An exposed phenylalanine on a helix is the most distinctive feature of this site. It belongs to the target, a NodB homology domain-containing protein, and it offers a binder a greasy, aromatic surface. The binder is a nanobody, which reaches the target mainly through its three variable loops (CDR1, CDR2 and CDR3). All structures and binding effects described here were computed, not measured in a laboratory. Residues are numbered sequentially along each chain, not by an antibody scheme.

Target sequence: MVLTHDVDTARGVARCEQLMALEQELGFRSSFNFVAYDYHLPPALRNKLVSHGFEVGVHGLEHNRKLYESAESFERHAVQINNYLKEWGAVGFRSPCVYHNFEWLHQLDIIYEASAFDTDPFEPQSDGLKTIFPVQQNKVPGREYVVLPYTLPQDFTMFILFREKDISIWKEKLRWIAEHGGMALLITHPDYMSFDGNIGYDEYPHELYRDLLDHIRTEYEGQYWHQLPQEVACFWNKSMCKL

Starting nanobody sequence: QVQLQESGGGLVQAGGSLRLSCAASERISDSLVVGWFRQGPGKEREFAAAIVISEGITYYADSVKGRFTISRDNDKNTVYLQMNSLKPDDTAVYYCAAQDLRLGKPGIEPENFDYWGQGTQVTVSS

Structure prediction before any mutation:
């Protein structure tokens, strides 16, 4: 079971500590993926997350498609992304808007990336995945990485796009993953989570996420391995373990 | 700007099946949600089904769950609606629509969708 968060705006930054506190209360840890340019990310917040056993990752320079416009665009941006990976002590990448190119991603100083969804048999993308397990990418020696597909629908898709009133879709997919012994990996966004009861058009009550965590903790007790994305990558390929 | 054209409508007996096609004028962008709406006689246009292109996730109105299946073929720039176990209440004009998640406000109401086809008539006889 792998929990990940994409922080797309300053509103999400302001909610990271509340989201961390929620997960700590329920005995969970997660990764937080930050965009380098679109908002101010206080170093104190990054340090606090890491000091509490959470992971920090890079979610691109800007939350847009510019990174993937061309091979040349990717090369230019990759230099800057690698600088942020080093500065933040991060080893993972989540592409903005979940775009991906598995060949170009070898340019990043990462041990894992987590941008592809598991089950789109009709998706013609050259980098599409049809698995609920990690996938090793070894095409460039010395620059190997693990792909961690997300296997549950994002909170945006569930609650902002589809306006779901409960977590039944998450529960159904989670049960299917559990029956097949797969990796349950979830993307949520603190940007869309309301912690104060005031639910804007592009928000949902954080209790829906809490309900999922409670469901996992109670219904699957003793039946799952809960780890950070970097720990799963290390398990899948021992060369990906941090020293 | 994507243009959408529906096909495959017609007359079918209750309990029968029909497959609608929605052809896009260009490659369906990963930022799109493609859906089907329907408008029965004297009724408002209502959501039937959608597919989130980037994720491949499908979503259905309660009235069609288990009977309708939305899918796509990126090689043909086409989205399909397979309609099984059809009922007279399924009689409607069916519209293909697309929402660009980079534009406007996300949702599954008609006003959330930016691009529309002309519609295709489906008639289910009793």
């Amino acid at each position: 079971m792998v929990l990940t968060h994409d922080v797309d705006t300053a509103r999400g930054v302001a909610r990271c500590e509340q989201l961390m506190a929620l997960e700590q209360e329920l005995g969970f840890r997660s990764s937080f993926n930050f965009v380098a340019y679109d908002y101010h990310l206080p170093p104190a917040l990054r340090n606090k997350l890491v000091s509490h056993g959470f992971e920090v990752g890079v979610h691109g320079l800007e939350h847009n498609r510019k990174l993937y416009e061309s091979a040349e665009s990717f090369e230019r941006h990759a230099v800057q992304i690698n600088n942020y990976l080093k500065e933040w002590g991060a080893v993972g990448f989540r592409s903005p808007c979940v775009y991906h190119n598995f060949e170009w991603l070898h340019q990043l100083d990462i041990i894992y990336e987590a941008s592809a969804f598991d089950t789109d048999p009709f998706e013609p993308q050259s980098d599409g995945l049809k698995t609920i397990f990690p996938v090793q990418q070894n095409k460039v020696p010395g620059r190997e990485y693990v792909v961690l597909p997300y296997t549950l629908p994002q909170d945006f898709t569930m609650f902002i796009l589809f306006r779901e009133k409960d977590i039944s879709i998450w529960k159904e997919k989670l049960r299917w993953i559990a029956e097949h012994g797969g990796m349950a990996l979830l993307i949520t966004h603190p940007d869309y989570m309301s912690f104060d009861g005031n639910i804007g058009y592009d928000e949902y009550p954080h209790e829906l996420y809490r309900d999922l965590l409670d469901h996992i903790r109670t219904e699957y007790e003793g039946q799952y391995w809960h780890q950070l994305p970097q720990e799963v990558a290390c398990f899948w390929n021992k060369s990906m373990c941090k020293l | 700007q994507v243009q959408l054209q529906e096909s495959g409508g017609g007359l079918v007996q209750a309990g029968g099946s029909l497959r609608l096609s929605c052809a896009a004028s260009e490659r369906i962008s990963d930022s799109l949600v493609v859906g089907w709406f329907r408008q029965g006689p004297g009724k408002e246009r209502e959501f039937a089904a959608a597919i989130v292109i980037s994720e491949g996730i499908t979503y259905y109105a309660d009235s069609v769950k288990g009977r309708f299946t939305i899918s796509r073929d990126n090689d043909k720039n086409t989205v399909y609606l397979q309609m099984n176990s059809l009922k007279p209440d399924d009689t409607a004009v069916y519209y293909c629509a697309a929402q660009d998640l980079r534009l406007g406000k996300p949702g599954i109401e008609p006003e959330n969708f930016d691009y529309w086809g002309q519609g295709t008539q489906v008639t289910v006889s009793s």

The phenylalanine is F162 of the target. Around it lie F156, T157, I160, L161 and I169, also on helices, while loops contribute F117, Y150, P153 and Y201. Charge comes from R65, R163 and E164. In the starting model, binder residues V52, Y59 and I108 lay against F162, L101 met F156, and I57 covered F117 and P153. E55 hydrogen-bonded to Q154 and T157, and P106 touched F156, I160 and L161. This design was the first baseline.

### D30A and G56Y

The first candidate carried two swaps, D30A in CDR1 and G56Y in CDR2, and its predicted binding was improved. It became the new baseline. D30 had rested against target Y99; A30 sat against F117 instead. Position 56 stayed at the margin, near D120 but hardly in contact with it. The whole pose moved: A50 gained F162, S54 gained F117 and E55 gained P153, while I57 lost F117, Y59 lost its hydrogen bond to E164 and K105 lost Y201. Small, uncharged alanine probably suits F117 better than aspartate would, but the gain cannot be assigned to either swap.

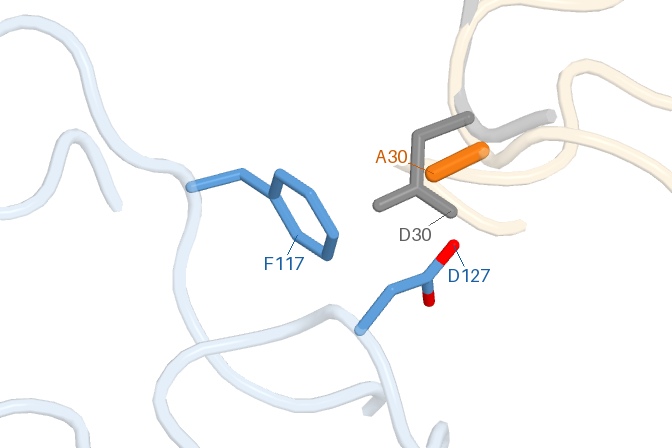
D30A, with the old binder laid onto the new pose: old side chain gray, new one orange, and target residues F117 and D127 blue. Here and below, any dashes link polar atoms that lie close in one sampled model; the text follows the consensus of the predictions, so the two can differ.

### Y56K

This candidate changed CDR2 position 56 from tyrosine to lysine, and predicted binding was unchanged. The baseline stayed as it was. Y56 had only grazed D120 of the target, and K56 only grazed T119. Lysine could in principle have paired with a nearby acid, but the model showed no such contact. A side chain this far out on the rim probably has little to gain or lose.

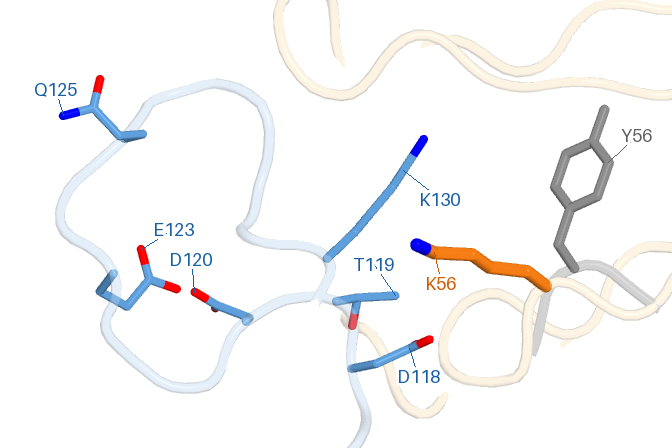
Y56K, shown with target residues D118, T119, D120, E123, Q125 and K130.

### E109Q

Here E109, in CDR3, became glutamine. Computed binding held level, and the baseline was kept. The glutamate had lain at the edge of target Y201 without a firm contact, whereas Q109 hydrogen-bonded to it. The added bond brought no predicted benefit, and the contacts do not show why.

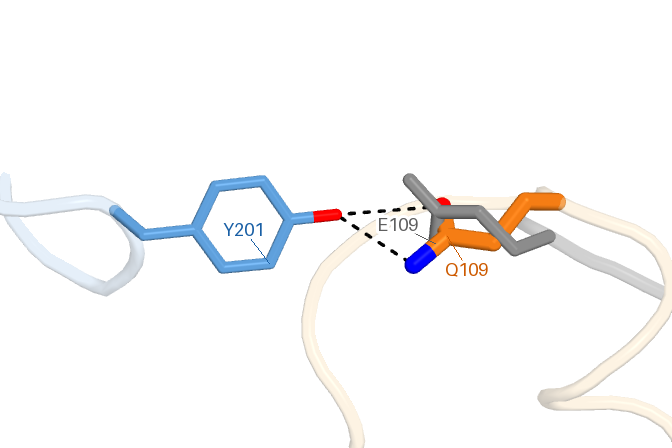
E109Q, shown with target residue Y201.

### G107H and E109S

Two CDR3 swaps came together, G107H and E109S. Predicted binding was much weaker, so the baseline stood. The backbone hydrogen bond between position 107 and I160 survived, and H107 added contacts with R163 and Y201. S109 had no lasting contact with the target. Elsewhere the pose shifted and V33 came away from L161. A bulky side chain in place of glycine may have forced that shift, though the two swaps were not separated.

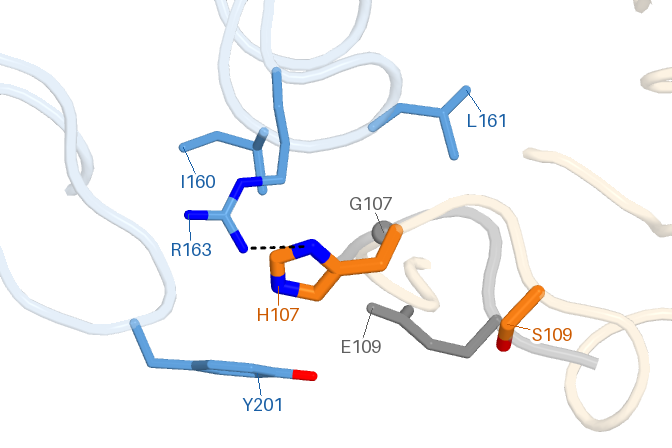
G107H and E109S, shown with target residues I160, L161, R163 and Y201.

### R27S and S29N

In CDR1, R27 became serine and S29 became asparagine. Predicted binding was reduced, and the baseline was retained. Neither position held a steady contact with the target before or after. The pose nevertheless moved: A50 lost F162, R102 lost Y99, and P106 exchanged its side-chain contact with Y201 for a backbone hydrogen bond to the same residue. P106 also gained F156, and K105 gained Y201. With losses and gains so mixed, the contacts do not explain the result.

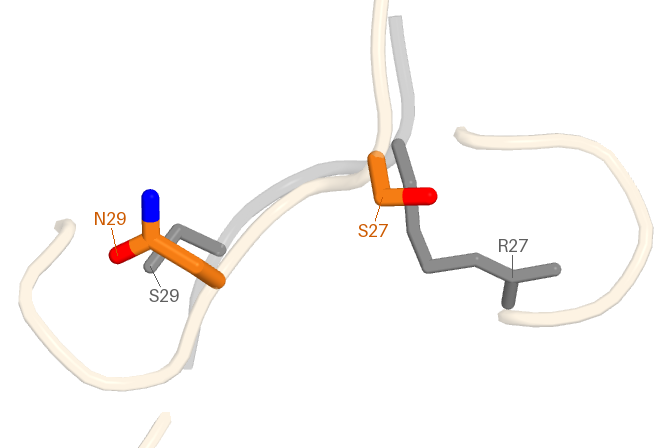
R27S and S29N, with the old binder laid onto the new pose; no target residue lies close enough to be drawn.

### Y59I and L101M

This candidate paired Y59I in CDR2 with L101M in CDR3, and computed binding went down sharply. The baseline was unchanged. Y59 had lain against F162 and E164, its side chain hydrogen-bonding to the backbone of F162, and L101 had covered F156. With both replaced, the model gave no placement reliable enough to compare contacts. Isoleucine has neither an aromatic ring nor a hydroxyl group, a likely handicap at F162, but the share owed to L101M is unknown.

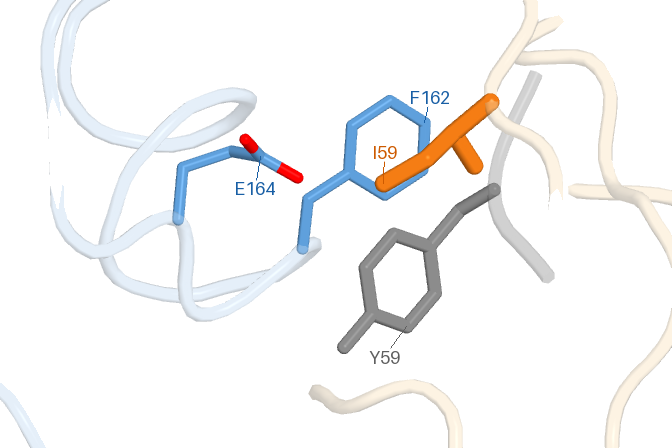
Y59I, shown with target residues F162 and E164.

### I28S and L101V

I28S in CDR1 was combined with L101V in CDR3. The candidate's predicted binding was far weaker, and the baseline remained. I28 had no steady contact with the target, while L101 lay against F156. No trustworthy pose emerged for the pair. Valine is shorter than leucine and may cover F156 less well, although I28S could also have contributed.

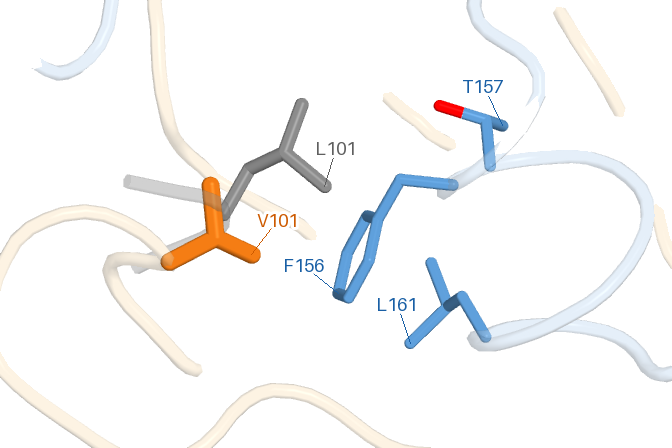
L101V, with the variant laid onto the earlier design's pose and target residues F156, T157 and L161 drawn.

### I57F

At CDR2 position 57, isoleucine was replaced by phenylalanine. Predicted binding was stronger, and this candidate became the baseline. I57 had touched P153, F162 and I169 of the target; F57 kept all three and added T157. The pose adjusted as well. Y59 regained its hydrogen bond to E164, K105 returned to Y201 and P106 reached F156, while A30 and S54 left F117 and E55 left P153. The larger aromatic side chain probably covers more of this apolar patch.

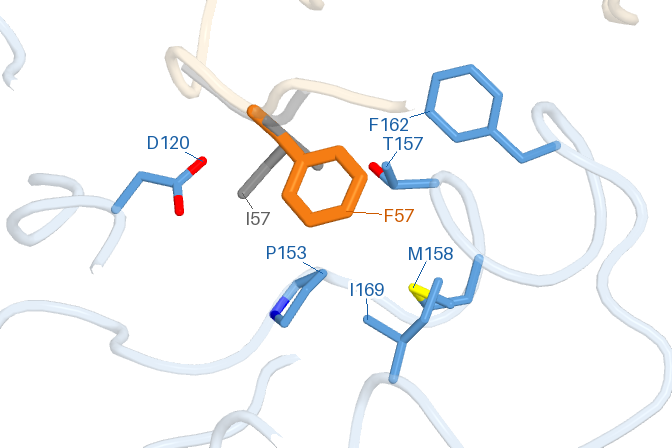
I57F, with the old binder laid onto the new pose and target residues D120, P153, T157, M158, F162 and I169 drawn.

### Y59R and L101N

Y59R in CDR2 and L101N in CDR3 were introduced together, and predicted binding was reduced. The baseline did not change. Y59 had rested on F162, E164 and I169 and hydrogen-bonded to E164. R59 kept F162 and formed a salt bridge with E164, but lost I169. N101 gave up F156 for a hydrogen bond to Y99. K105 and P106 also lost Y201 and F156, respectively, while G107 and I108 made new contacts with I160 and L161. The new polar contacts apparently did not repay the lost apolar ones.

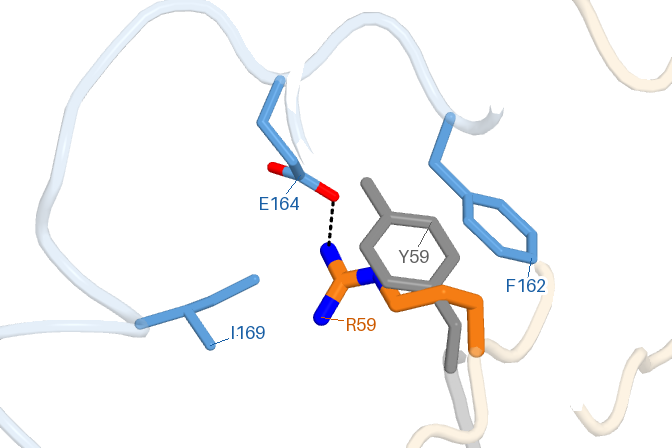
Y59R, shown with target residues F162, E164 and I169.

### E55L

E55, in CDR2, became leucine. Computed binding went down, and the baseline was kept. The glutamate had lain against F117 and Y150 and hydrogen-bonded to T157. L55 still touched Y150 and T157, but the hydrogen bond and the F117 contact were gone. Leucine's side chain cannot hydrogen-bond, which probably matters here, since this swap was made alone.

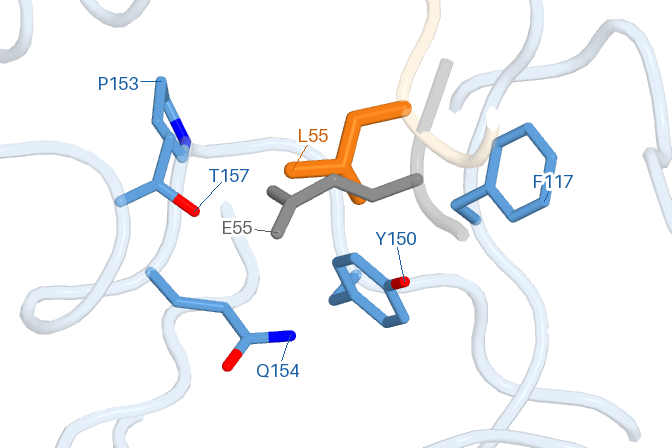
E55L, shown with target residues F117, Y150, P153, Q154 and T157.

### K105F and P106K

Two neighboring CDR3 residues changed, K105 to phenylalanine and P106 to lysine. Predicted binding was drastically reduced, and the baseline held. K105 had lain against Y201. P106 had touched F156, I160 and L161, with its backbone hydrogen-bonding to R163 and Y201. No dependable pose was found for the candidate. Placing a charged lysine where proline met three apolar residues is a plausible cause, but K105F was never separated from it.

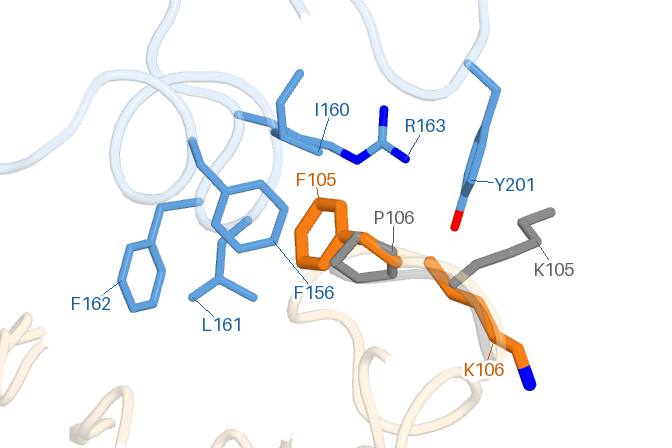
P106K and K105F, shown with target residues F156, I160, L161, F162, R163 and Y201.

### S31D and Y56N

This candidate joined S31D in CDR1 to Y56N in CDR2. Its predicted binding was improved, and it became the baseline. S31 had scarcely met target R65; D31 formed a salt bridge with it and hydrogen-bonded to Y99. At position 56, the tyrosine's contact with Q125 shrank to a graze. The opposite charges of D31 and R65 offer a likely reason for the gain, though Y56N was not tested apart.

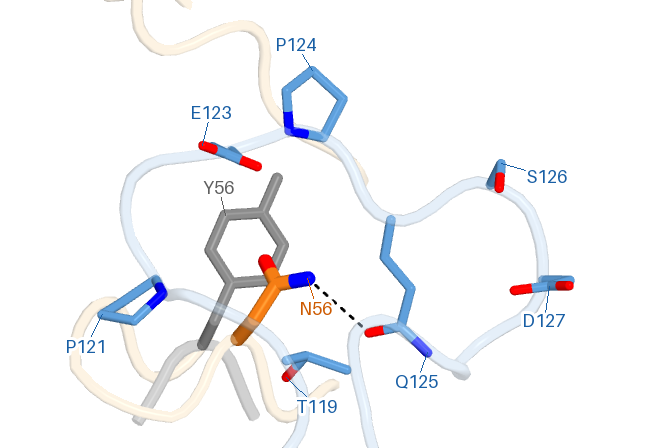
Y56N, shown with target residues T119, P121, E123, P124, Q125, S126 and D127.

### N56D and F57Q

Adjacent CDR2 residues were altered, N56 to aspartate and F57 to glutamine. Computed binding dropped steeply, leaving the baseline in place. D56 remained marginal, near F117 and Q125. Q57 kept P153 and T157 but lost F162, and the pose shifted so that A50 also left F162 and Y59 lost its hydrogen bond to E164. Polar glutamine is probably a poorer partner for this apolar surface than phenylalanine, although N56D may have played a part.

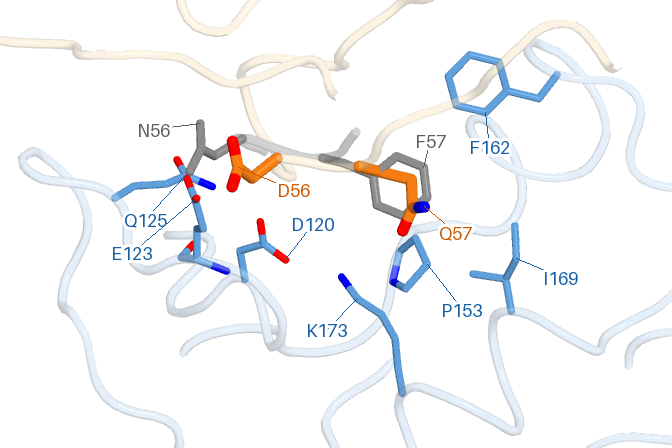
F57Q and N56D, shown with target residues D120, E123, Q125, P153, F162, I169 and K173.

### A50D and S54G

In CDR2, A50 became aspartate and S54 became glycine. Predicted binding was very much weaker, and the baseline stayed. A50 had lain against F162, whereas S54 had no steady contact. The candidate's pose could not be modelled with confidence. A negative charge facing an apolar phenylalanine is a likely problem, but the effect of S54G alone is unknown.

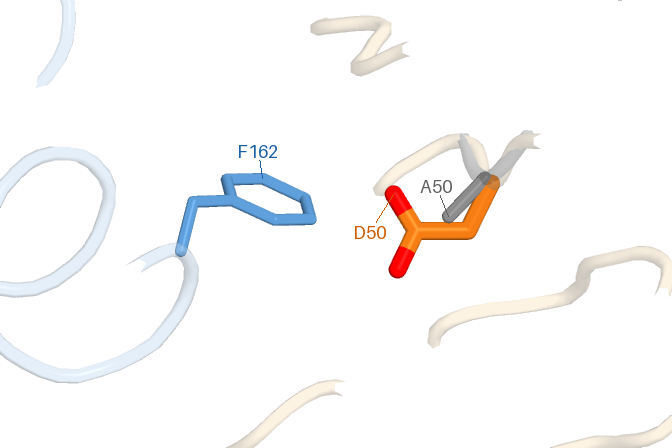
A50D, with the variant laid onto the earlier design's pose and target residue F162 drawn.

### I28L

I28, in CDR1, was replaced by leucine, and predicted binding was unchanged. The baseline was not replaced. Neither side chain had a steady contact with the target. The two are also similar in size and equally apolar, which fits the flat result.

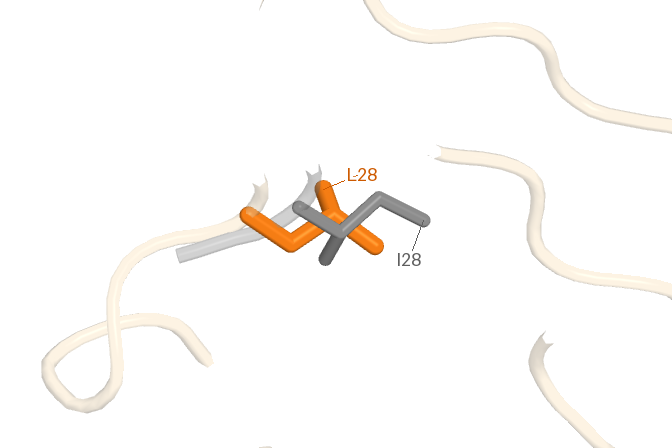
I28L; no target residue lies close enough to be drawn.

### I28L and A30D

I28L was repeated, now with A30D beside it in CDR1. Computed binding again stayed about level, and the baseline was kept. L28 still had no steady contact. A30 had none either, and D30 only brushed Y99, while E55 lost F117. Because I28L alone had been neutral, A30D seems to matter little in this later design.

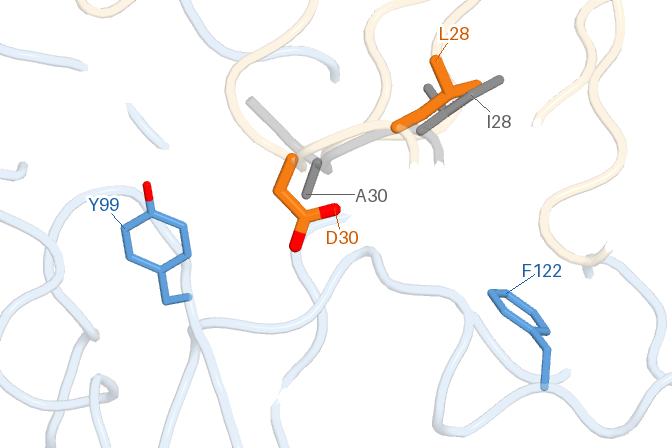
A30D and I28L, shown with target residues Y99 and F122.

### F57A and K105R

This candidate combined F57A in CDR2 with K105R in CDR3, and predicted binding was greatly reduced. The baseline stood. F57 had covered P153, T157 and F162; A57 touched P121 and F122 instead, and Y59 lost I169. R105 kept both the positive charge and the contact with Y201. Alanine is probably too small to replace phenylalanine's coverage, though K105R was not tested alone.

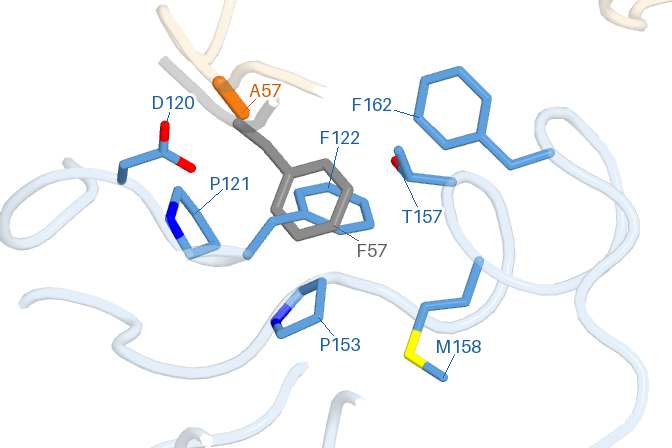
F57A, shown with target residues D120, P121, F122, P153, T157, M158 and F162.

### The best design and what the site favored

The best design overall was the S31D and Y56N candidate. Relative to the start it carried D30A, S31D, G56N and I57F, and its predicted binding was far stronger.

Final nanobody sequence: QVQLQESGGGLVQAGGSLRLSCAASERISADLVVGWFRQGPGKEREFAAAIVISENFTYYADSVKGRFTISRDNDKNTVYLQMNSLKPDDTAVYYCAAQDLRLGKPGIEPENFDYWGQGTQVTVSS

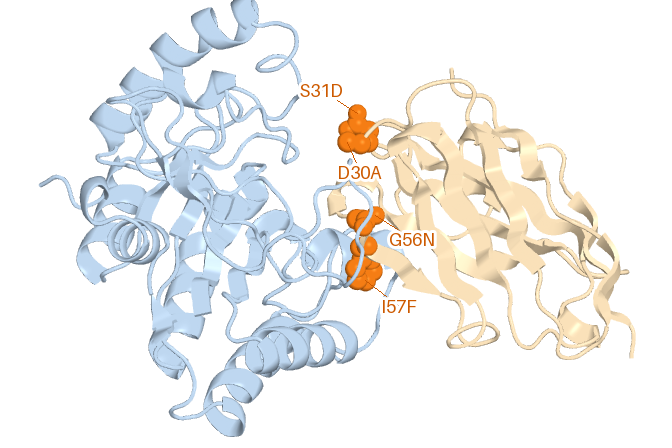
The whole final complex, with the target pale blue, the binder pale orange, and side chains that differ from the start as orange spheres.

The predictions favored a broad apolar surface around target F162, bordered by a few well-matched polar contacts. Binder position 57 called for a large aromatic side chain: phenylalanine beat isoleucine directly, and the candidates with glutamine or alanine there fared much worse. Y59 was best kept, since it combined contact with F162 and a hydrogen bond to E164; isoleucine and arginine both came with losses, but always alongside a change at L101. Leucine at 101, facing F156, was likewise never bettered by methionine, valine or asparagine, each tested in a pair.

E55 should stay able to hydrogen-bond to T157, as its replacement by leucine alone lowered predicted binding. Aspartate at 31 was favored opposite R65, with some doubt because position 56 changed too. Small, uncharged A50 against F162, and P106 beside F156 and L161, also looked worth keeping; charged replacements there accompanied large predicted losses, though never alone. Bulk at G107 looked risky on similarly shared evidence.

Positions 28, 56 and 109 tolerated some swaps without predicted cost, so they are poor places to seek large gains. The main things to avoid were polar or undersized side chains against the apolar patch, and new polar contacts bought by giving that patch up.